Substitutions in a minibinder against NAD(P)H dehydrogenase (quinone)

The target was NAD(P)H dehydrogenase (quinone) from Eubacteriales, possibly a single domain of it, with this sequence: MKSLIVYYTWSGKTKGMAEIIARLTGADLLEIKPETPYATDYNKVVEQAKKEIREGYRPIIAPVHAELELYHVIYIGTPIWWGTMAPPLAAFLEEHDFGSKIIMPFSTHGGGGKGHSGHDIAKLCHGAQLMEMYTAYEGGGRTAEKEIFGWIQKNKLI

The starting design was a 79-residue minibinder: MSEEELYNKFVKTIREDGEYSGLVADALVSDYDDEKVEELLEYIQKNYPKELPEFKSKEELKEFLKKHVDELVKLFFNF

All structures and binding effects described here came from computation, not experiment.

The first design made the binder substitution Phe77→Trp, and the modelled interface was about as good as before. In the binder's C-terminal tail, Phe77 lay against target Tyr42, Val45, Val46, Ala49, Trp81 and Trp82. Tryptophan reached the same residues and added a backbone hydrogen bond with target Gly110, while binder Val73 lost touch with target Val46. This hydrophobic pocket seemed to accept a larger ring without rewarding it. The starting design remained the running best.

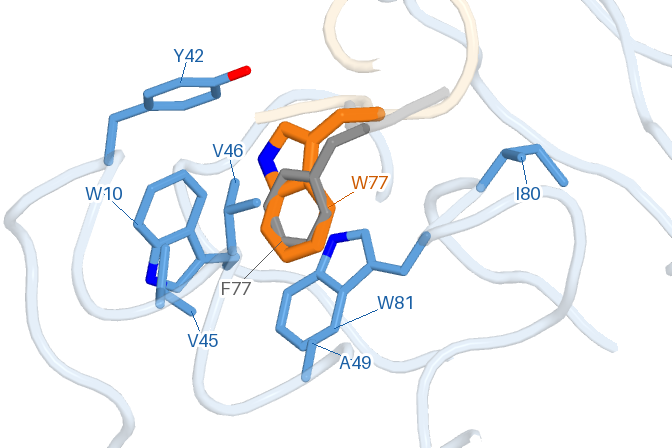
Binder Phe77→Trp, with the old side chain in gray, the new one in orange, and target residues including Tyr42, Val46 and Trp81 in blue. In every panel, a dashed line is a polar contact in that particular model; only those that persist from model to model count as bonds in the text.

Ala25→Leu, in the binder's second helix, left the design about as likely to bind, by the model. Alanine touched target Trp82, and leucine extended that contact to Gly83. Among other shifts, binder Leu28 lost its contact with target Trp82, and binder Asp26 its hydrogen bond to target His116. The extra bulk may simply have traded some contacts for others, and it was not kept.

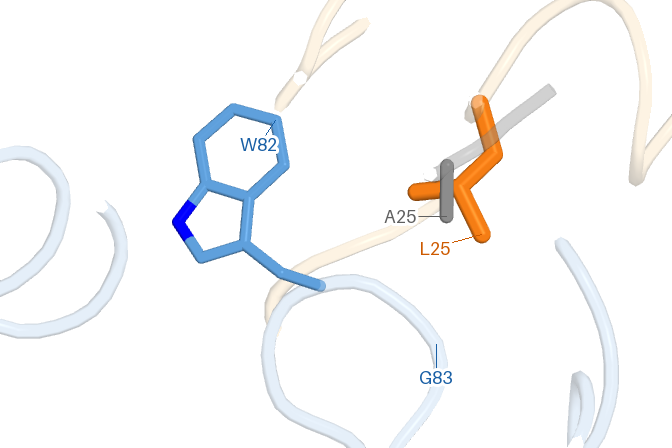
Binder Ala25→Leu beside target Trp82 and Gly83.

The next design combined Val29→Tyr and Ser30→Gln at the end of the second helix, and the pair was predicted to destabilize the complex. Val29 had rested against target Lys50, Ile53 and Trp82, with its backbone hydrogen-bonded to Arg54. Tyrosine lay against Ile53, Arg54 and Trp82 but lost Lys50 and the hydrogen bond. Binder Ser30 had only grazed target Arg54, and glutamine found no lasting partner. Neither substitution could be blamed separately, and both were dropped.

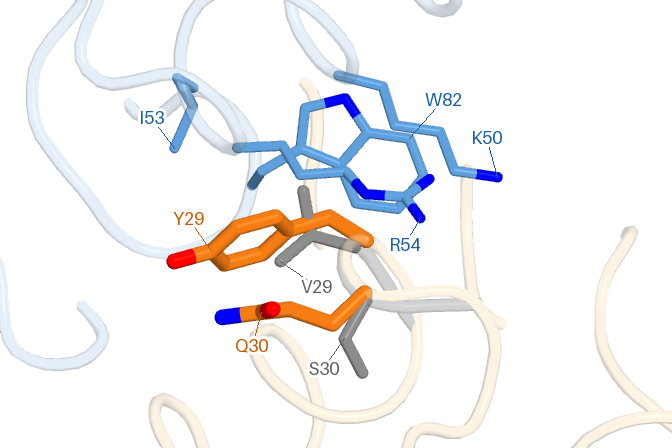
Binder Val29→Tyr and Ser30→Gln with target Lys50, Ile53, Arg54 and Trp82.

With Val29→Leu alone, the modelled interface held roughly steady. Leucine preserved the contacts with target Lys50, Ile53 and Trp82, and leaned against Arg54 where valine's backbone had made a hydrogen bond. That bond therefore appeared dispensable, at least when an aliphatic side chain still covered the patch. Valine stayed in the running best.

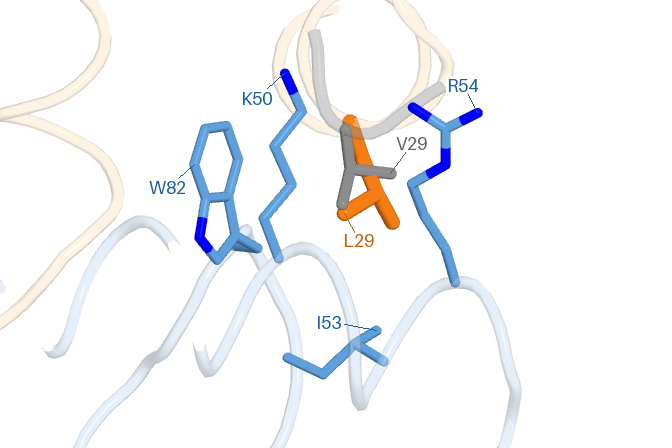
Binder Val29→Leu among target Lys50, Ile53, Arg54 and Trp82.

Ser21→Phe together with Val29→Ser, both in the second helix, made the design less likely to bind, by the model. Binder Ser21 had hydrogen-bonded to the backbone of target Gly112, whereas the phenyl ring, unable to do so, lay over Gly83, Gly112 and Gly115. At binder position 29, serine no longer reached target Ile53 or bonded to Arg54. Losing either the polar anchor or the hydrophobic cover could have been responsible, and neither substitution was carried forward.

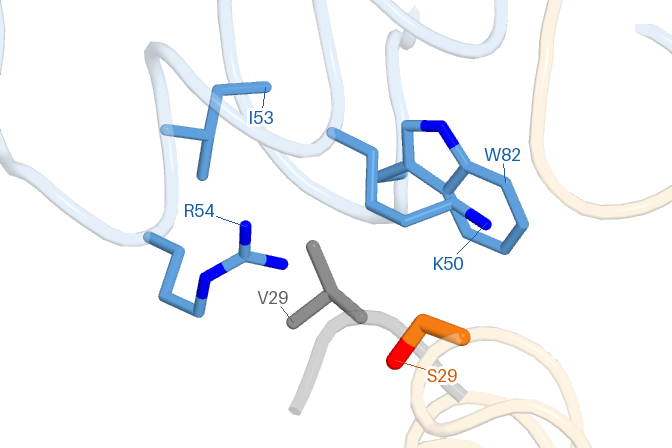
Binder Val29→Ser with target Lys50, Ile53, Arg54 and Trp82.

When Val29→Ser was paired with Gly18→Arg instead, the modelled interface deteriorated sharply. Binder Gly18, early in the second helix, had made only glancing contact with target Gly115 and His116. Arginine pressed against target Lys114, bringing positive charges together, while binder Ser29 retained only target Trp82. Charge repulsion on top of thinner hydrophobic contact was a plausible cause, although the arginine was never tried alone. The pair was discarded.

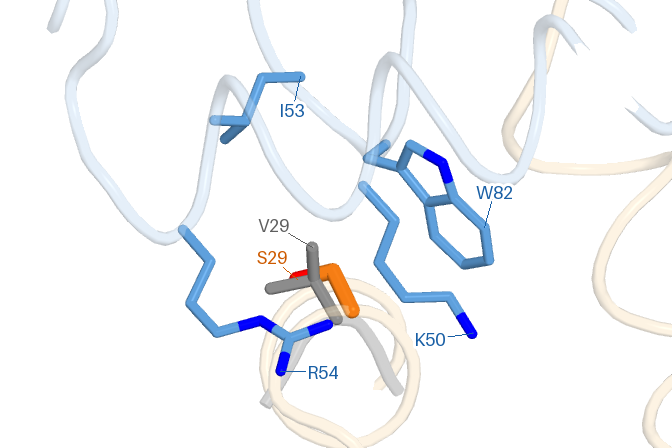
Binder Val29→Ser shown against target Lys50, Ile53, Arg54 and Trp82.

Gly22→Tyr, a turn along the helix from position 18, was predicted to destabilize the complex. Glycine had just brushed target Gly115 and His116. Tyrosine settled against His116, and the hydrogen bond to that residue from binder Asp26 disappeared. The same bond had gone without penalty under Ala25→Leu, and new contacts formed elsewhere here, so the contacts did not fully explain the result. The ring may have crowded a close approach to the target, and glycine was retained.

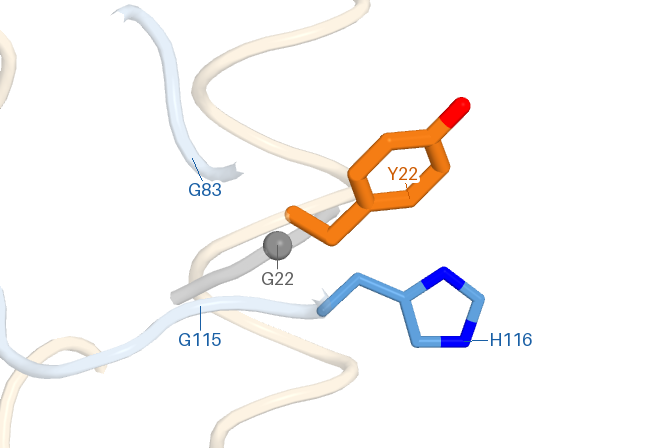
Binder Gly22→Tyr near target Gly83, Gly115 and His116.

Back in the tail, Asn78→Trp made little difference to the predicted stability of the complex. The asparagine's backbone hydrogen-bonded to target Ile80 and Trp81, and its side chain to Thr108 and the backbone of His109. Tryptophan kept the bonds to Ile80 and Trp81, but exchanged the others for wider contact with target Lys13, Gly110 and Glu138, including a hydrogen bond to the Glu138 backbone. The exchange seemed about even and was not adopted.

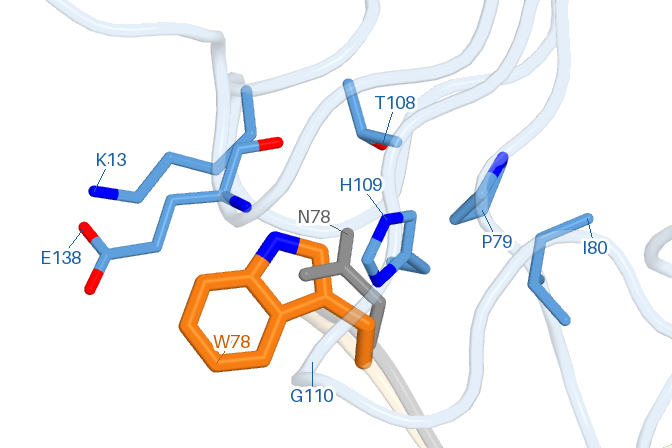
Binder Asn78→Trp with target Lys13, Ile80, Thr108, His109 and Glu138.

Phe79→Arg, at the binder's C-terminus, improved the modelled interface. Phenylalanine had touched target Trp10, Ser11, Lys13 and Tyr42. Arginine stayed against Trp10 and Tyr42, kept the hydrogen bond from its backbone to Ser11, and also bonded to that residue's backbone. Binder Phe77 now reached target Trp10 as well. Arginine can lie along aromatic rings while leaving its charge in water, which may have suited the end of the chain. This design became the running best.

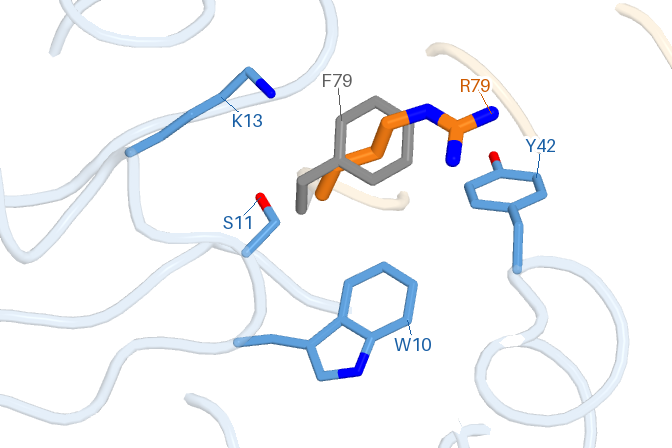
Binder Phe79→Arg beside target Trp10, Ser11, Lys13 and Tyr42.

On that background, Asn78→Asp gave a design about equally likely to bind, by the model. Aspartate sat against target Pro79, Thr108 and His109 as asparagine had, and preserved the hydrogen bonds to Ile80, Trp81 and Thr108. Only the bond to the His109 backbone went, consistent with a carboxylate lacking the amide's hydrogen-bond donor. The running best was unchanged.

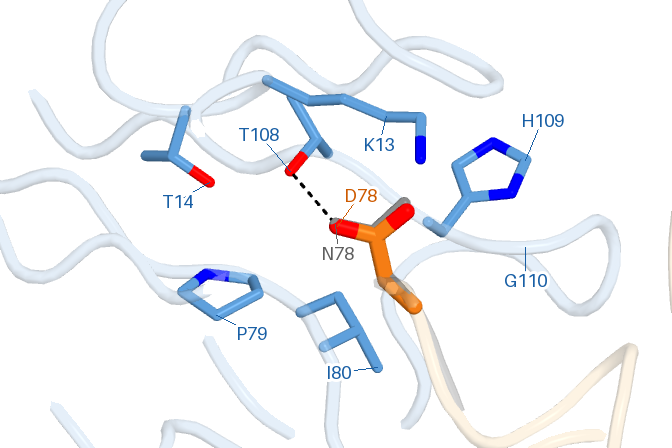
Binder Asn78→Asp among target Pro79, Ile80, Thr108 and His109.

Phe76→Gln and Asn78→Asp, made together, were predicted to stabilize the complex. Position 76, in the binder's fourth helix, held target Trp82 through a backbone hydrogen bond with either side chain, and Asp78 behaved as before. Since aspartate alone had been neutral, the gain pointed to glutamine, at least in this pairing. The contacts did not explain it, and those gained with binder Arg79 were actually lost. Perhaps a polar group was preferable to a ring with no steady target contact. Both substitutions joined Arg79 in the running best.

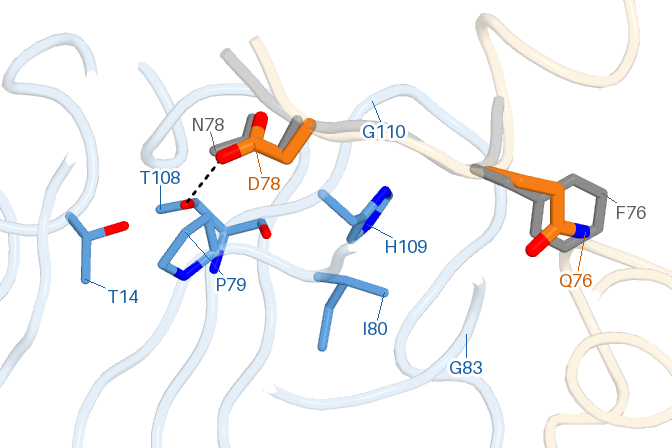
Binder Phe76→Gln and Asn78→Asp with target Pro79, Ile80, Gly83, Thr108 and His109.

After Leu75→Glu, also in the fourth helix, the modelled interface deteriorated. Both residues touched target Gly111 and made a backbone hydrogen bond with Gly112, and the only contact lost lay elsewhere, between binder Arg79 and target Trp10. A carboxylate against this glycine-rich target loop may have shed water without finding a compensating charge, a cost that leucine would not pay. Leucine was kept.

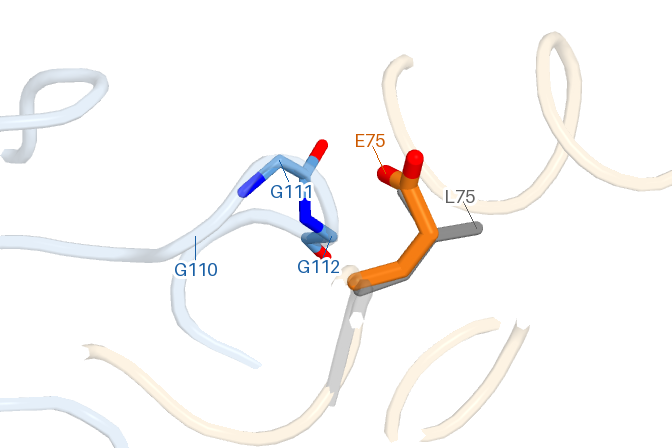
Binder Leu75→Glu against target Gly110, Gly111 and Gly112.

Leu28→Phe, in the second helix, was predicted to leave the complex about as stable. The ring met target Trp82 just as leucine had, and binder Gln76 also came into contact with that tryptophan. Either kind of hydrophobic side chain apparently served here, with no clear bonus for an aromatic one, so the running best stood.

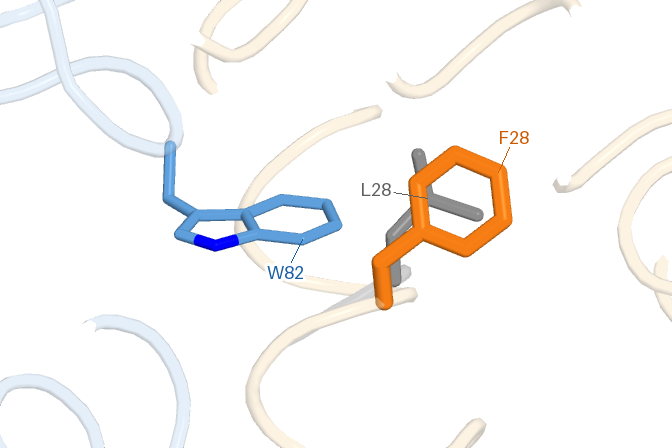
Binder Leu28→Phe next to target Trp82.

A design carrying Phe77→Ile was less likely to bind, by the model. Isoleucine still touched target Tyr42, Val46 and Trp81, but fell short of Val45, Ala49 and Trp82. New hydrogen bonds, including ones from the binder's backbone to target Tyr42, did not make up the difference. Given that tryptophan had been tolerated, the pocket probably needed the reach and flat face of an aromatic ring. Phenylalanine remained.

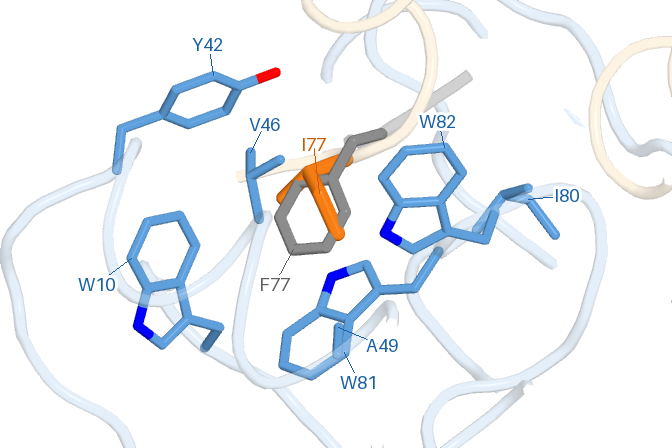
Binder Phe77→Ile among target Tyr42, Val46, Ala49, Trp81 and Trp82.

Asp78→Ser brought no appreciable change in the modelled interface. Serine maintained the backbone hydrogen bonds to target Ile80 and Trp81, and its hydroxyl bonded to both the side chain and the backbone of Thr108. Along with the earlier neutral results at this tail position, that suggested the backbone's placement mattered more than the side chain's identity. Aspartate stayed in place.

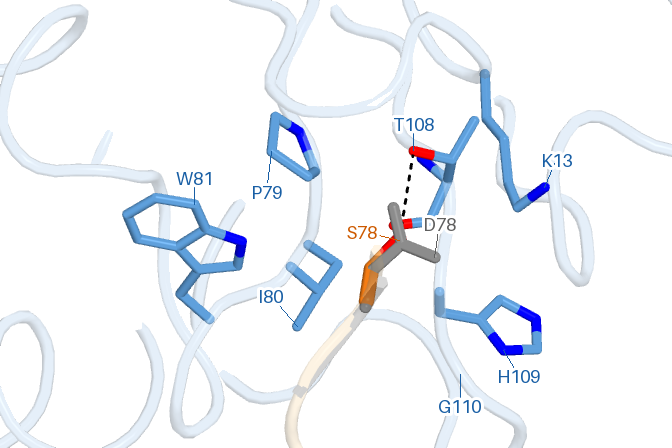
Binder Asp78→Ser with target Pro79, Ile80, Trp81, Thr108 and His109.

Combining Phe77→Ile with Asp78→Phe was predicted to destabilize the complex. Isoleucine reached target Trp10 and Trp82 this time, but again missed Val45 and Ala49. Binder Phe78 spread onto target Lys13, Gly110 and Glu138 while giving up the hydrogen bond to Thr108, and binder Leu75 lost its backbone bond with target Gly112. Isoleucine alone had already been unfavorable, so the neighboring ring evidently did not rescue it, though its own effect was unclear. Neither substitution was kept.

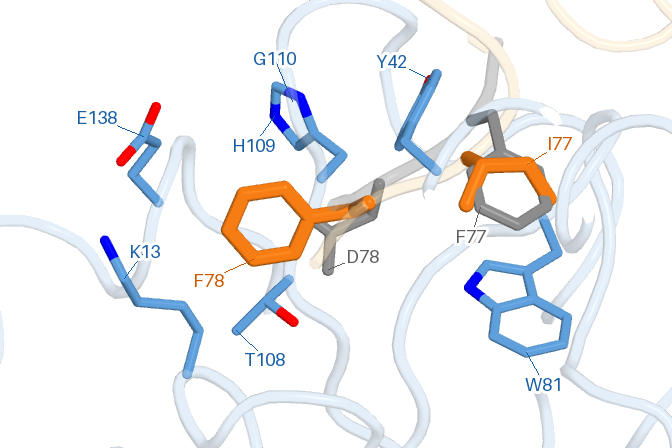
Binder Phe77→Ile and Asp78→Phe with target Lys13, Tyr42, Trp81, Thr108 and Glu138.

Gly18→Ser, in the second helix, made the design more likely to bind, by the model. Where glycine had skimmed target Gly115 and His116, serine rested against Lys114, and no other contacts changed. Arginine had reached the same lysine, in a design that also altered binder position 29, but had brought a like charge with it. A small, neutral side chain may have supplied the contact without the repulsion. This design became the running best.

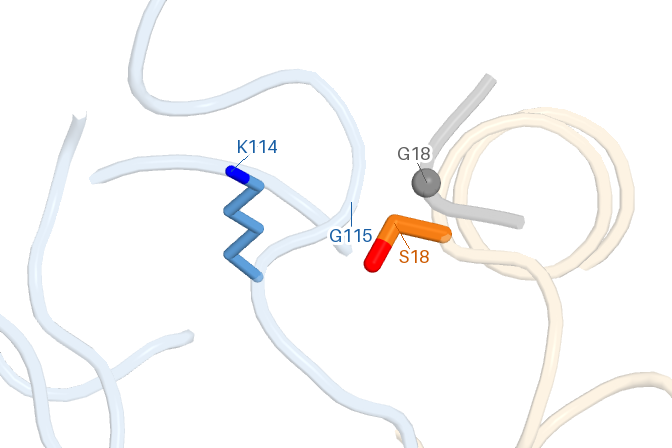
Binder Gly18→Ser beside target Lys114 and Gly115.

The best design overall carried Gly18→Ser, Phe76→Gln, Asn78→Asp and Phe79→Arg. By the model it was far more likely to bind than the starting design, and its interface was predicted with confidence.

Its sequence was: MSEEELYNKFVKTIREDSEYSGLVADALVSDYDDEKVEELLEYIQKNYPKELPEFKSKEELKEFLKKHVDELVKLQFDR

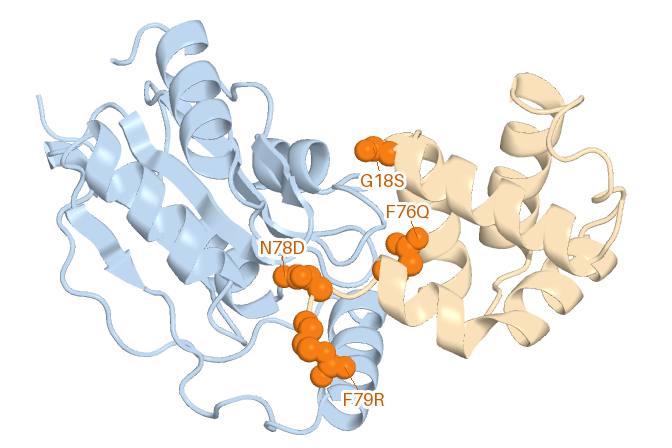
The whole final complex, with the target in pale blue, the binder in pale orange, and side chains that differ from the start as orange spheres.

Taken together, the predictions favored an aromatic side chain at binder position 77, filling the pocket lined by target Tyr42, Val45, Val46, Ala49, Trp81 and Trp82. Around it, the backbone of binder positions 75, 76, 78 and 79 hydrogen-bonded to target Gly112, Trp82, Ile80 and Ser11, respectively. The preferred side chains there were leucine over glutamate at 75, glutamine over phenylalanine at 76 (tried only alongside Asp78), and arginine over phenylalanine at 79. Position 78 was permissive, accepting asparagine, aspartate, serine or tryptophan.

Along the binder's second helix, the predictions favored small, neutral serine at 18, glycine over tyrosine at 22, and hydrophobic residues at 25, 28 and 29 around target Trp82, where extra bulk earned nothing. The best design also retained hydrogen bonds from binder Ser21 and Asp26, and salt bridges from binder Asp31 to target Lys50 and Arg54, though none of these residues was substituted alone. The predictions argued most directly against isoleucine at binder position 77, an acidic residue at 75 and a large ring at 22. With less certainty, because the evidence came from paired substitutions, they also disfavored serine or tyrosine at 29, phenylalanine at 21, and a positive charge facing target Lys114.